# Antibody variants against a bacterial peptidase A2 domain protein

The target was a bacterial peptidase A2 domain-containing protein, possibly represented here by a single domain. The site addressed by the binder, an antibody Fv, comprised two strands, the turn between them, and a neighboring helix with its trailing loop.

Target sequence: MNLYIDKKNHPHIKLTVFLSSKPLIVDCYVDTGFSGGISLPADLHSHFKQDAYTIQDFEIGDGSTFSSDVYKIKVQYGQTSKYLTLIFTPSPDILVGIEFLTGFKFTLDLKNFKIQLE

Starting Fv: VH: EVQLVQSGAEVKKPGSSVKVSCKASGYSIRYDFISWVRQAPGQGLEWMGEILLLLDKIYYAQKFQGRVTITADESTSTAYMELSSLRSEDTAVYYCARYHFIQPLGYYWGQGTLVTVSS VL: NFMLTQPHSVSESPGKTVTISCTRSSGGIINDYVQWYQQRPGSAPTTVIYRGSKRASGVPDRFSGSIDSSSNSASLTISGLKTEDEADYYCQSIDVGTQALVFGGGTKLTVL

Residues are numbered sequentially along each chain, and those without a heavy-chain or light-chain label belong to the target. All structures and changes in binding came from calculation, not experiment. Each trial mutated the current lead, initially the starting Fv.

## Trial 1: light-chain Y33R

Light-chain Tyr33, in CDR-L1, lay against Phe18, Ser21, Lys22 and Pro23 and hydrogen-bonded to the Leu19 backbone. Arginine was predicted to be strongly deleterious. No reliable pose emerged, but a flexible cation probably replaced the ring poorly, especially beside Lys22.

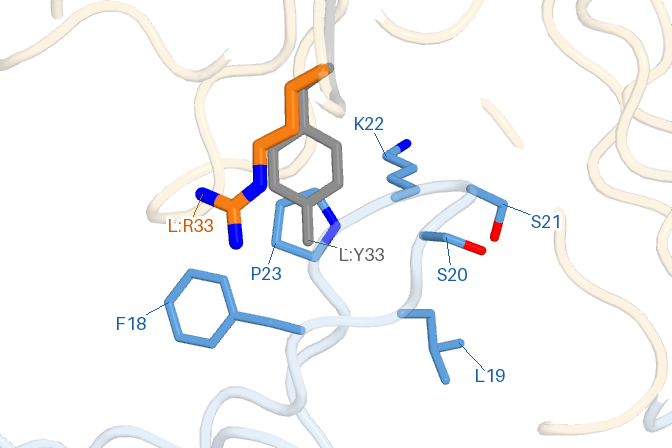
Light-chain Y33R overlaid on the lead's pose near Phe18 through Pro23, with the old side chain gray, the new one orange and target residues blue. Each close-up shows one of several predicted models, with close polar atoms joined by dashes; a bond that most other predictions lack is treated as absent in the text.

## Trial 2: heavy-chain P104R

Heavy-chain Pro104, in CDR-H3, rested on the turn at Ser20 and Ser21. With arginine, predicted binding was greatly reduced, and the complex could not be modelled with confidence. The long side chain may have crowded the turn, or the loop may have needed proline's rigidity.

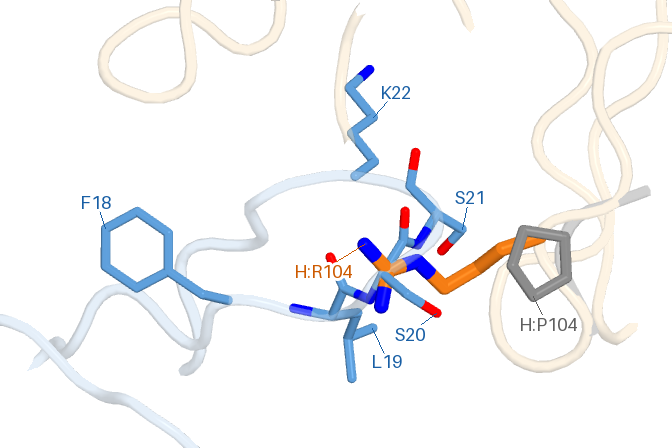
Heavy-chain P104R overlaid on the lead's pose near Ser20 and Ser21.

## Trial 3: heavy-chain F101I

Heavy-chain Phe101, in CDR-H3, touched Leu19, Leu24 and Leu44, while its backbone hydrogen-bonded to Ser21. Isoleucine left predicted binding essentially unchanged and was not adopted. It kept only the Leu19 contact and the backbone bond, while heavy-chain Tyr31 gained contact with Asp43. A smaller hydrophobe apparently sufficed at this leucine patch.

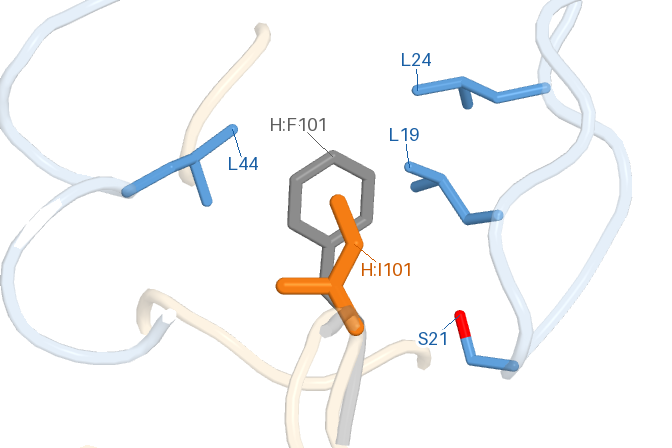
Heavy-chain F101I with Leu19, Ser21, Leu24 and Leu44.

## Trial 4: heavy-chain Q103E + light-chain Q99I

Heavy-chain Gln103, in CDR-H3, touched His47 and Lys49 and hydrogen-bonded to the His47 backbone. Light-chain Gln99, in CDR-L3, bonded through its backbone to Lys22 and through its side chain to the Pro23 backbone. The pair of mutations was predicted to be neutral and was not retained.

The glutamate found no lasting partner, whereas the isoleucine lay along Pro23, Leu24 and Ile25. The light-chain Val96 backbone gained a bond to Thr16, but the heavy chain lost some other contacts with Leu24, Leu44 and His47. Gains and losses may have cancelled.

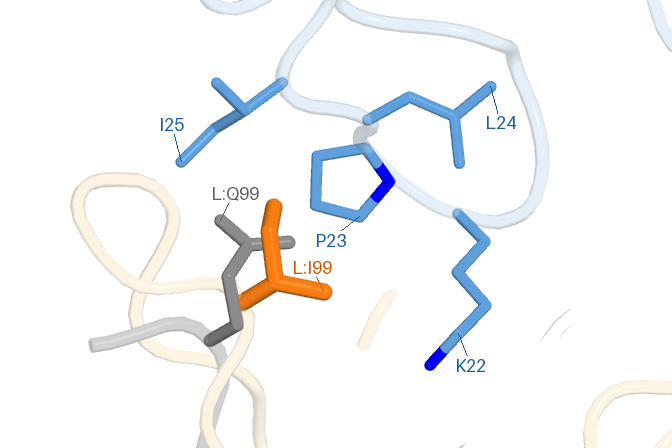
Light-chain Q99I beside Lys22 through Ile25.

## Trial 5: light-chain Y33F

This mutation kept the ring of light-chain Tyr33, which met Phe18 and the turn, but removed the hydroxyl that bonded to the Leu19 backbone. It was disfavored by the calculation. Although the pose was uncertain, the result suggested that the hydrogen bond mattered.

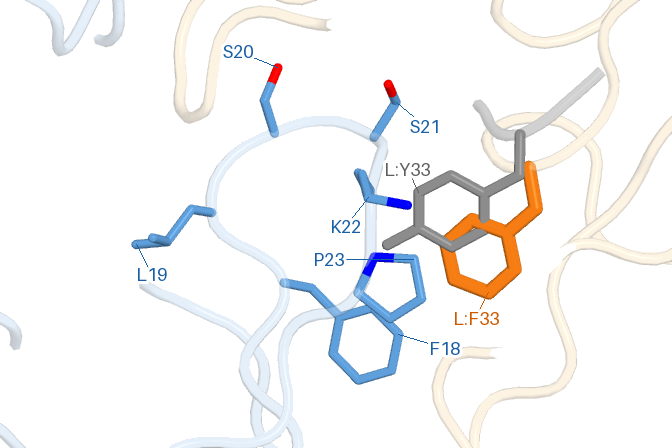
Light-chain Y33F with Phe18 through Pro23.

## Trial 6: light-chain Y33L

Leucine removed both the hydroxyl directed at Leu19 and the ring lying against Phe18 and Pro23. Predicted binding was sharply reduced, with no dependable pose. Since phenylalanine had cost less, the flat aromatic surface probably contributed alongside the hydroxyl.

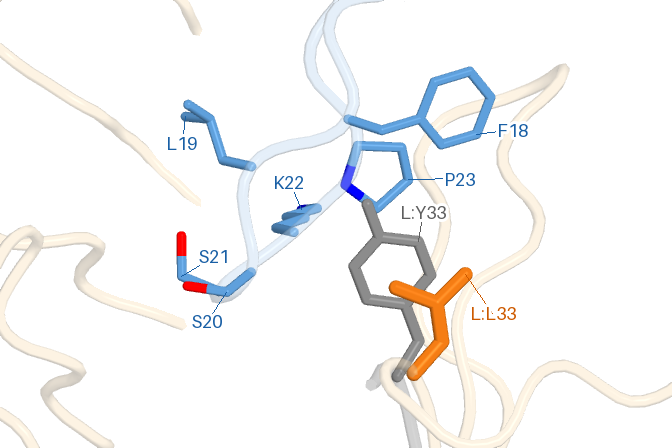
Light-chain Y33L overlaid on the lead's pose near Phe18 through Pro23.

## Trial 7: heavy-chain Q103K + light-chain Q99Y

The glutamines that bonded to the His47 and Pro23 backbones became lysine and tyrosine, respectively. The combination was strongly disfavored by the calculation, and its placement remained unresolved. Repulsion from Lys49 or crowding near Pro23 was plausible, but the mutations' effects could not be separated.

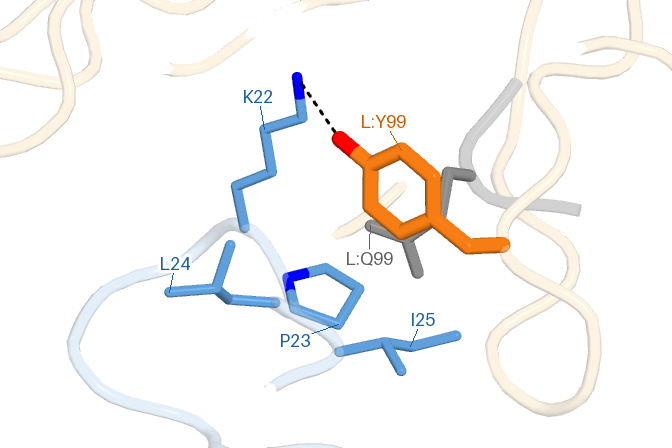
Light-chain Q99Y beside Lys22 through Ile25.

## Trial 8: heavy-chain F33L + heavy-chain F101Y

Heavy-chain Phe33, in CDR-H1, contacted Lys22 and Leu24, while heavy-chain Phe101 covered the leucine patch. Shrinking the first and adding a hydroxyl to the second was predicted to be deleterious. No trustworthy pose was obtained, and either mutation could have disturbed the packing around Leu24.

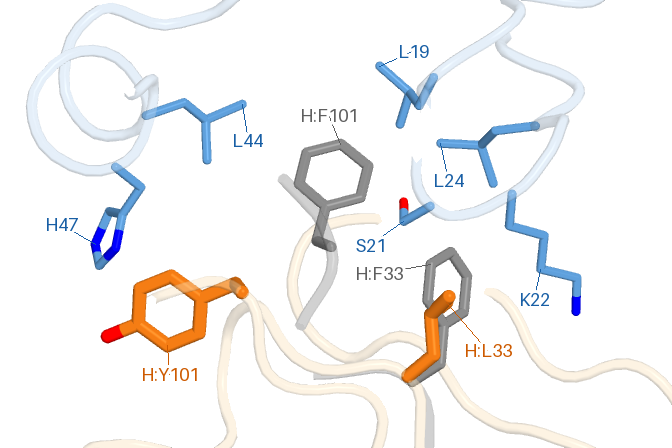
Heavy-chain F33L + F101Y overlaid on the lead's pose near Leu19, Lys22, Leu24 and Leu44.

## Trial 9: heavy-chain F101Y

Here only the ring facing Leu19, Leu24 and Leu44 was changed. Predicted binding was reduced, so tyrosine carried a penalty by itself. The geometry was uncertain, but a hydroxyl among leucines would likely shed water without finding a hydrogen-bond partner, a cost isoleucine avoided.

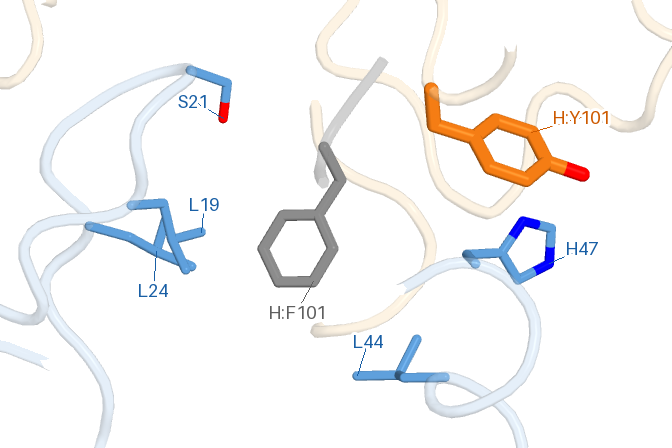
Heavy-chain F101Y overlaid on the lead's pose near Leu19, Leu24 and Leu44.

## Trial 10: heavy-chain Y99L

Heavy-chain Tyr99, in CDR-H3, leaned on Ser21. Leucine was predicted to be beneficial, and this variant became the current lead. The Ser21 contact persisted, the backbones of heavy-chain His100 and Gln103 gained hydrogen bonds to that serine, and heavy-chain Ile102 reached Leu19. In this background, the smaller side chain may have let the loop settle around the turn.

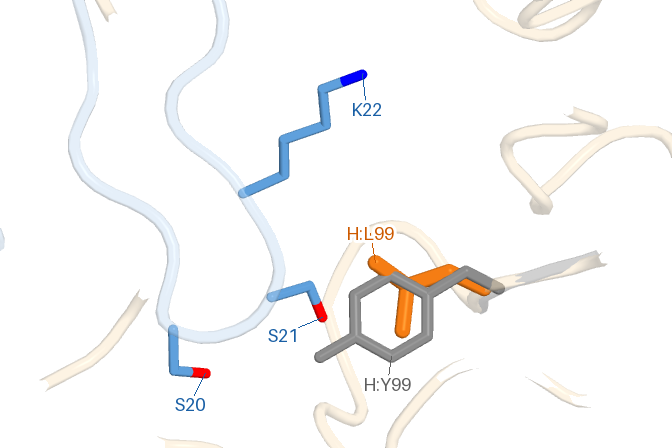
Heavy-chain Y99L beside Ser20, Ser21 and Lys22.

## Trial 11: heavy-chain L99A

The new heavy-chain Leu99, which touched Ser21, was trimmed to alanine. The calculation disfavored this, and leucine stayed. Alanine made no persistent target contact, and the bond between the heavy-chain Gln103 backbone and Ser21 disappeared. A methyl group was probably too short to support the loop against the turn.

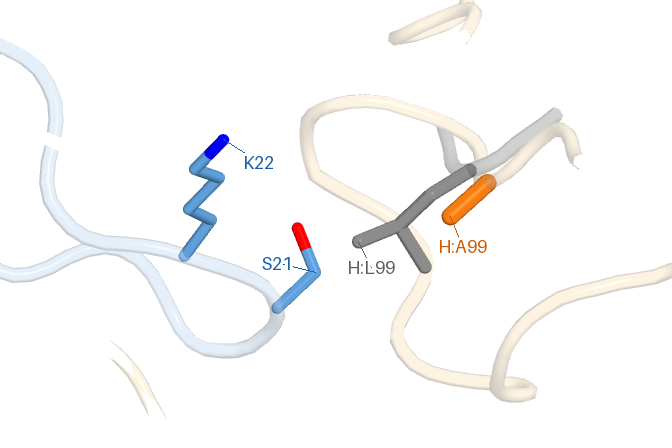
Heavy-chain L99A with Ser21 and Lys22.

## Trial 12: light-chain D32G + light-chain V96W

Light-chain Asp32, in CDR-L1, only grazed Ser20, while light-chain Val96, in CDR-L3, met Phe18 and Pro23. With glycine and tryptophan, predicted binding was greatly reduced.

Tryptophan kept valine's partners, and glycine had no stable contact. CDR-H3 gained packing at Lys22 and Leu24 but lost some contacts with Leu19 and Ser21. Added bulk or a loosened CDR-L1 might have been responsible, though the contacts did not clearly explain so large a loss.

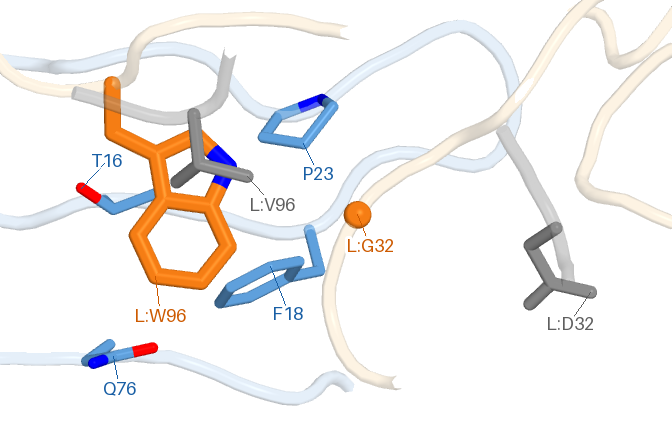
Light-chain D32G + V96W with Thr16, Phe18, Pro23 and Gln76.

## Trial 13: heavy-chain L54Y

Heavy-chain Leu54, in CDR-H2, touched Leu44 on the helix. Tyrosine was favored by the calculation and joined heavy-chain Leu99 in the current lead. It retained Leu44, packed against Asp43 and hydrogen-bonded to that aspartate. The ring and hydroxyl plausibly suited a spot where nonpolar surface bordered an acid.

Elsewhere, heavy-chain Lys57 gained a bond to the Ile25 backbone, while heavy-chain Leu55 left Leu24 and the backbone bonds from heavy-chain His100 and Gln103 to Ser21 were lost.

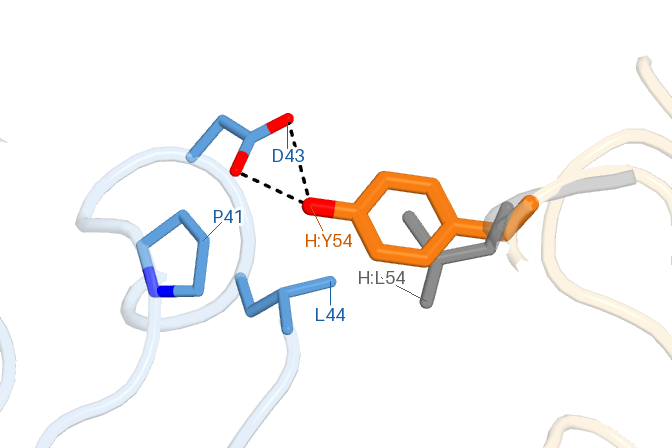
Heavy-chain L54Y with Pro41, Asp43 and Leu44.

## Trial 14: heavy-chain L99Y + light-chain V96I

Heavy-chain Leu99, against Ser21, reverted to tyrosine, and light-chain Val96, against Phe18 and Pro23, grew to isoleucine. Predicted binding was improved, and both mutations were carried forward.

Tyrosine still touched Ser21, while isoleucine touched only Pro23. Heavy-chain Lys57 and light-chain Gln99 gained contact with Leu24, and the latter also bonded to the Ile25 backbone. A closer fit along this strand may explain the gain. Neither mutation could be credited alone, particularly since leucine had earlier outranked tyrosine at heavy-chain position 99.

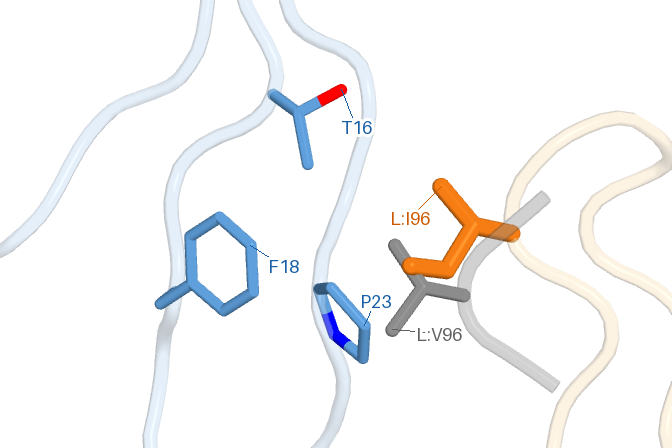
Light-chain V96I with Thr16, Phe18 and Pro23.

## Trial 15: light-chain Q99R

Light-chain Gln99 now lay against Leu24 and Ile25 and bonded to the Pro23 and Ile25 backbones, with its own backbone still engaging Lys22. Arginine was predicted to be highly deleterious and gave no credible pose. Glutamine's amide both donates and accepts hydrogen bonds, a pairing that the longer, donor-only arginine side chain probably could not reproduce.

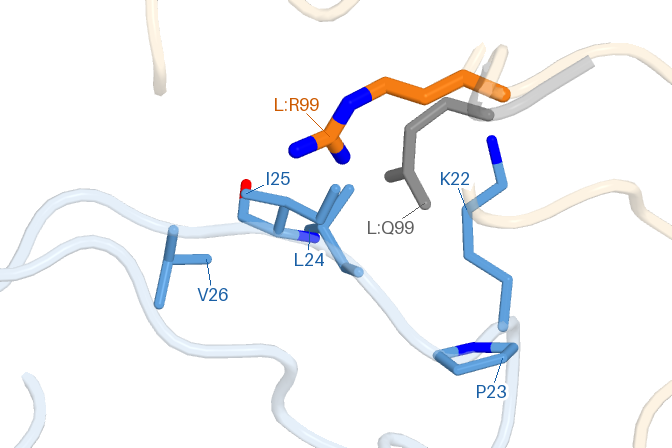
Light-chain Q99R overlaid on the lead's pose near Lys22 through Val26.

## Trial 16: heavy-chain F101Y

Heavy-chain Phe101 still contacted Leu19, Leu24 and Leu44 in the current lead. In this background, tyrosine was strongly disfavored by the calculation. Its placement was again doubtful, leaving the larger penalty unexplained, but the result was consistent with a patch intolerant of polar groups.

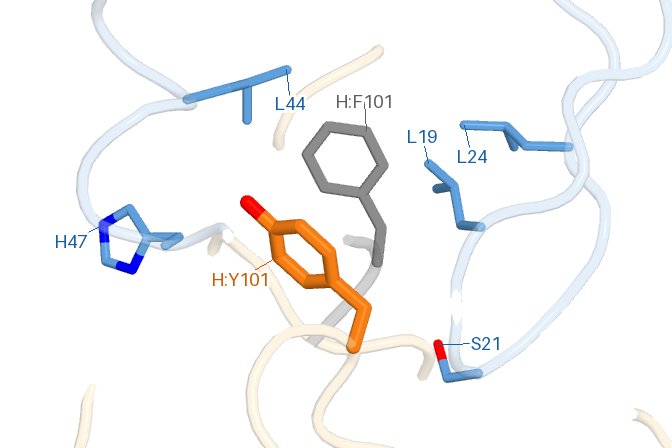
Heavy-chain F101Y with Leu19, Ser21, Leu24, Leu44 and His47.

## Trial 17: light-chain Q99Y

Light-chain Gln99, bonded to the strand at Lys22, Pro23 and Ile25, became tyrosine without an accompanying mutation. Predicted binding was severely reduced, and the current lead stood. Tyrosine touched only Ile25 and made none of those hydrogen bonds. The rigid ring probably could not lie along the strand as glutamine or isoleucine had.

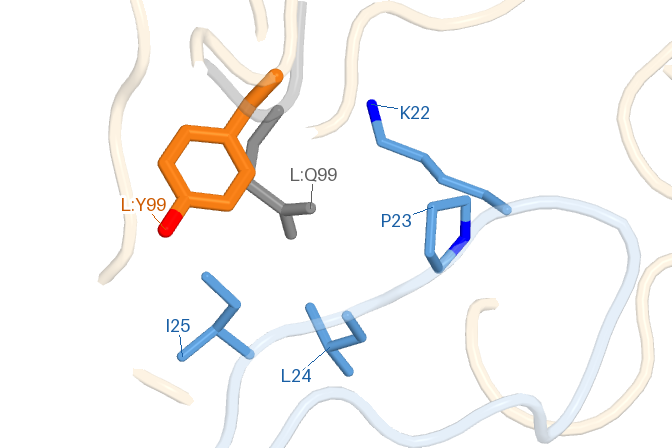
Light-chain Q99Y with Lys22, Pro23, Leu24 and Ile25.

## The resulting design and the target's preferences

The best design was that of trial 14, with predicted binding far better than at the start and a confidently modelled interface. Because heavy-chain position 99 had reverted, its net mutations were heavy-chain L54Y + light-chain V96I.

Final Fv: VH: EVQLVQSGAEVKKPGSSVKVSCKASGYSIRYDFISWVRQAPGQGLEWMGEILLYLDKIYYAQKFQGRVTITADESTSTAYMELSSLRSEDTAVYYCARYHFIQPLGYYWGQGTLVTVSS VL: NFMLTQPHSVSESPGKTVTISCTRSSGGIINDYVQWYQQRPGSAPTTVIYRGSKRASGVPDRFSGSIDSSSNSASLTISGLKTEDEADYYCQSIDIGTQALVFGGGTKLTVL

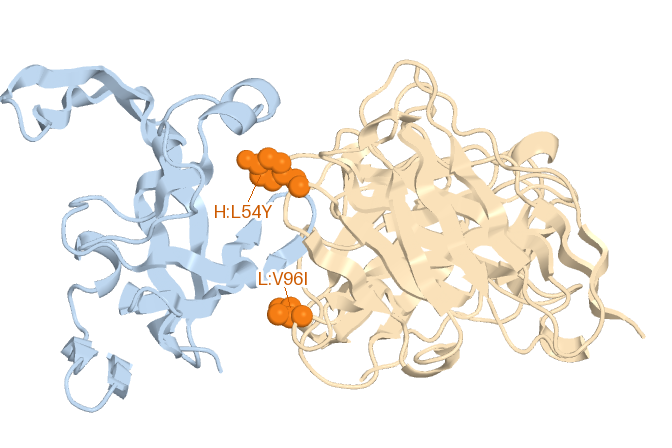
The final complex, with the target pale blue, the binder pale orange and the side chains of heavy-chain L54Y and light-chain V96I as orange spheres.

Around the target's turn, the predictions favored light-chain Tyr33 with both ring and hydroxyl, the compact heavy-chain Pro104, and leucine or tyrosine at heavy-chain position 99, long enough to reach Ser21. At the leucine patch they favored a nonpolar heavy-chain residue 101, either phenylalanine or isoleucine, and at Asp43 and Leu44 the mixed character of heavy-chain Tyr54. Along the strand they favored the amide of light-chain Gln99, although isoleucine was tolerated in one pair, and a modest hydrophobe at light-chain position 96, a preference drawn only from paired mutations.

The calculations argued against arginine at light-chain positions 33 and 99 or heavy-chain position 104, tyrosine at light-chain position 99, alanine at heavy-chain position 99, and a hydroxyl directed into the leucine patch.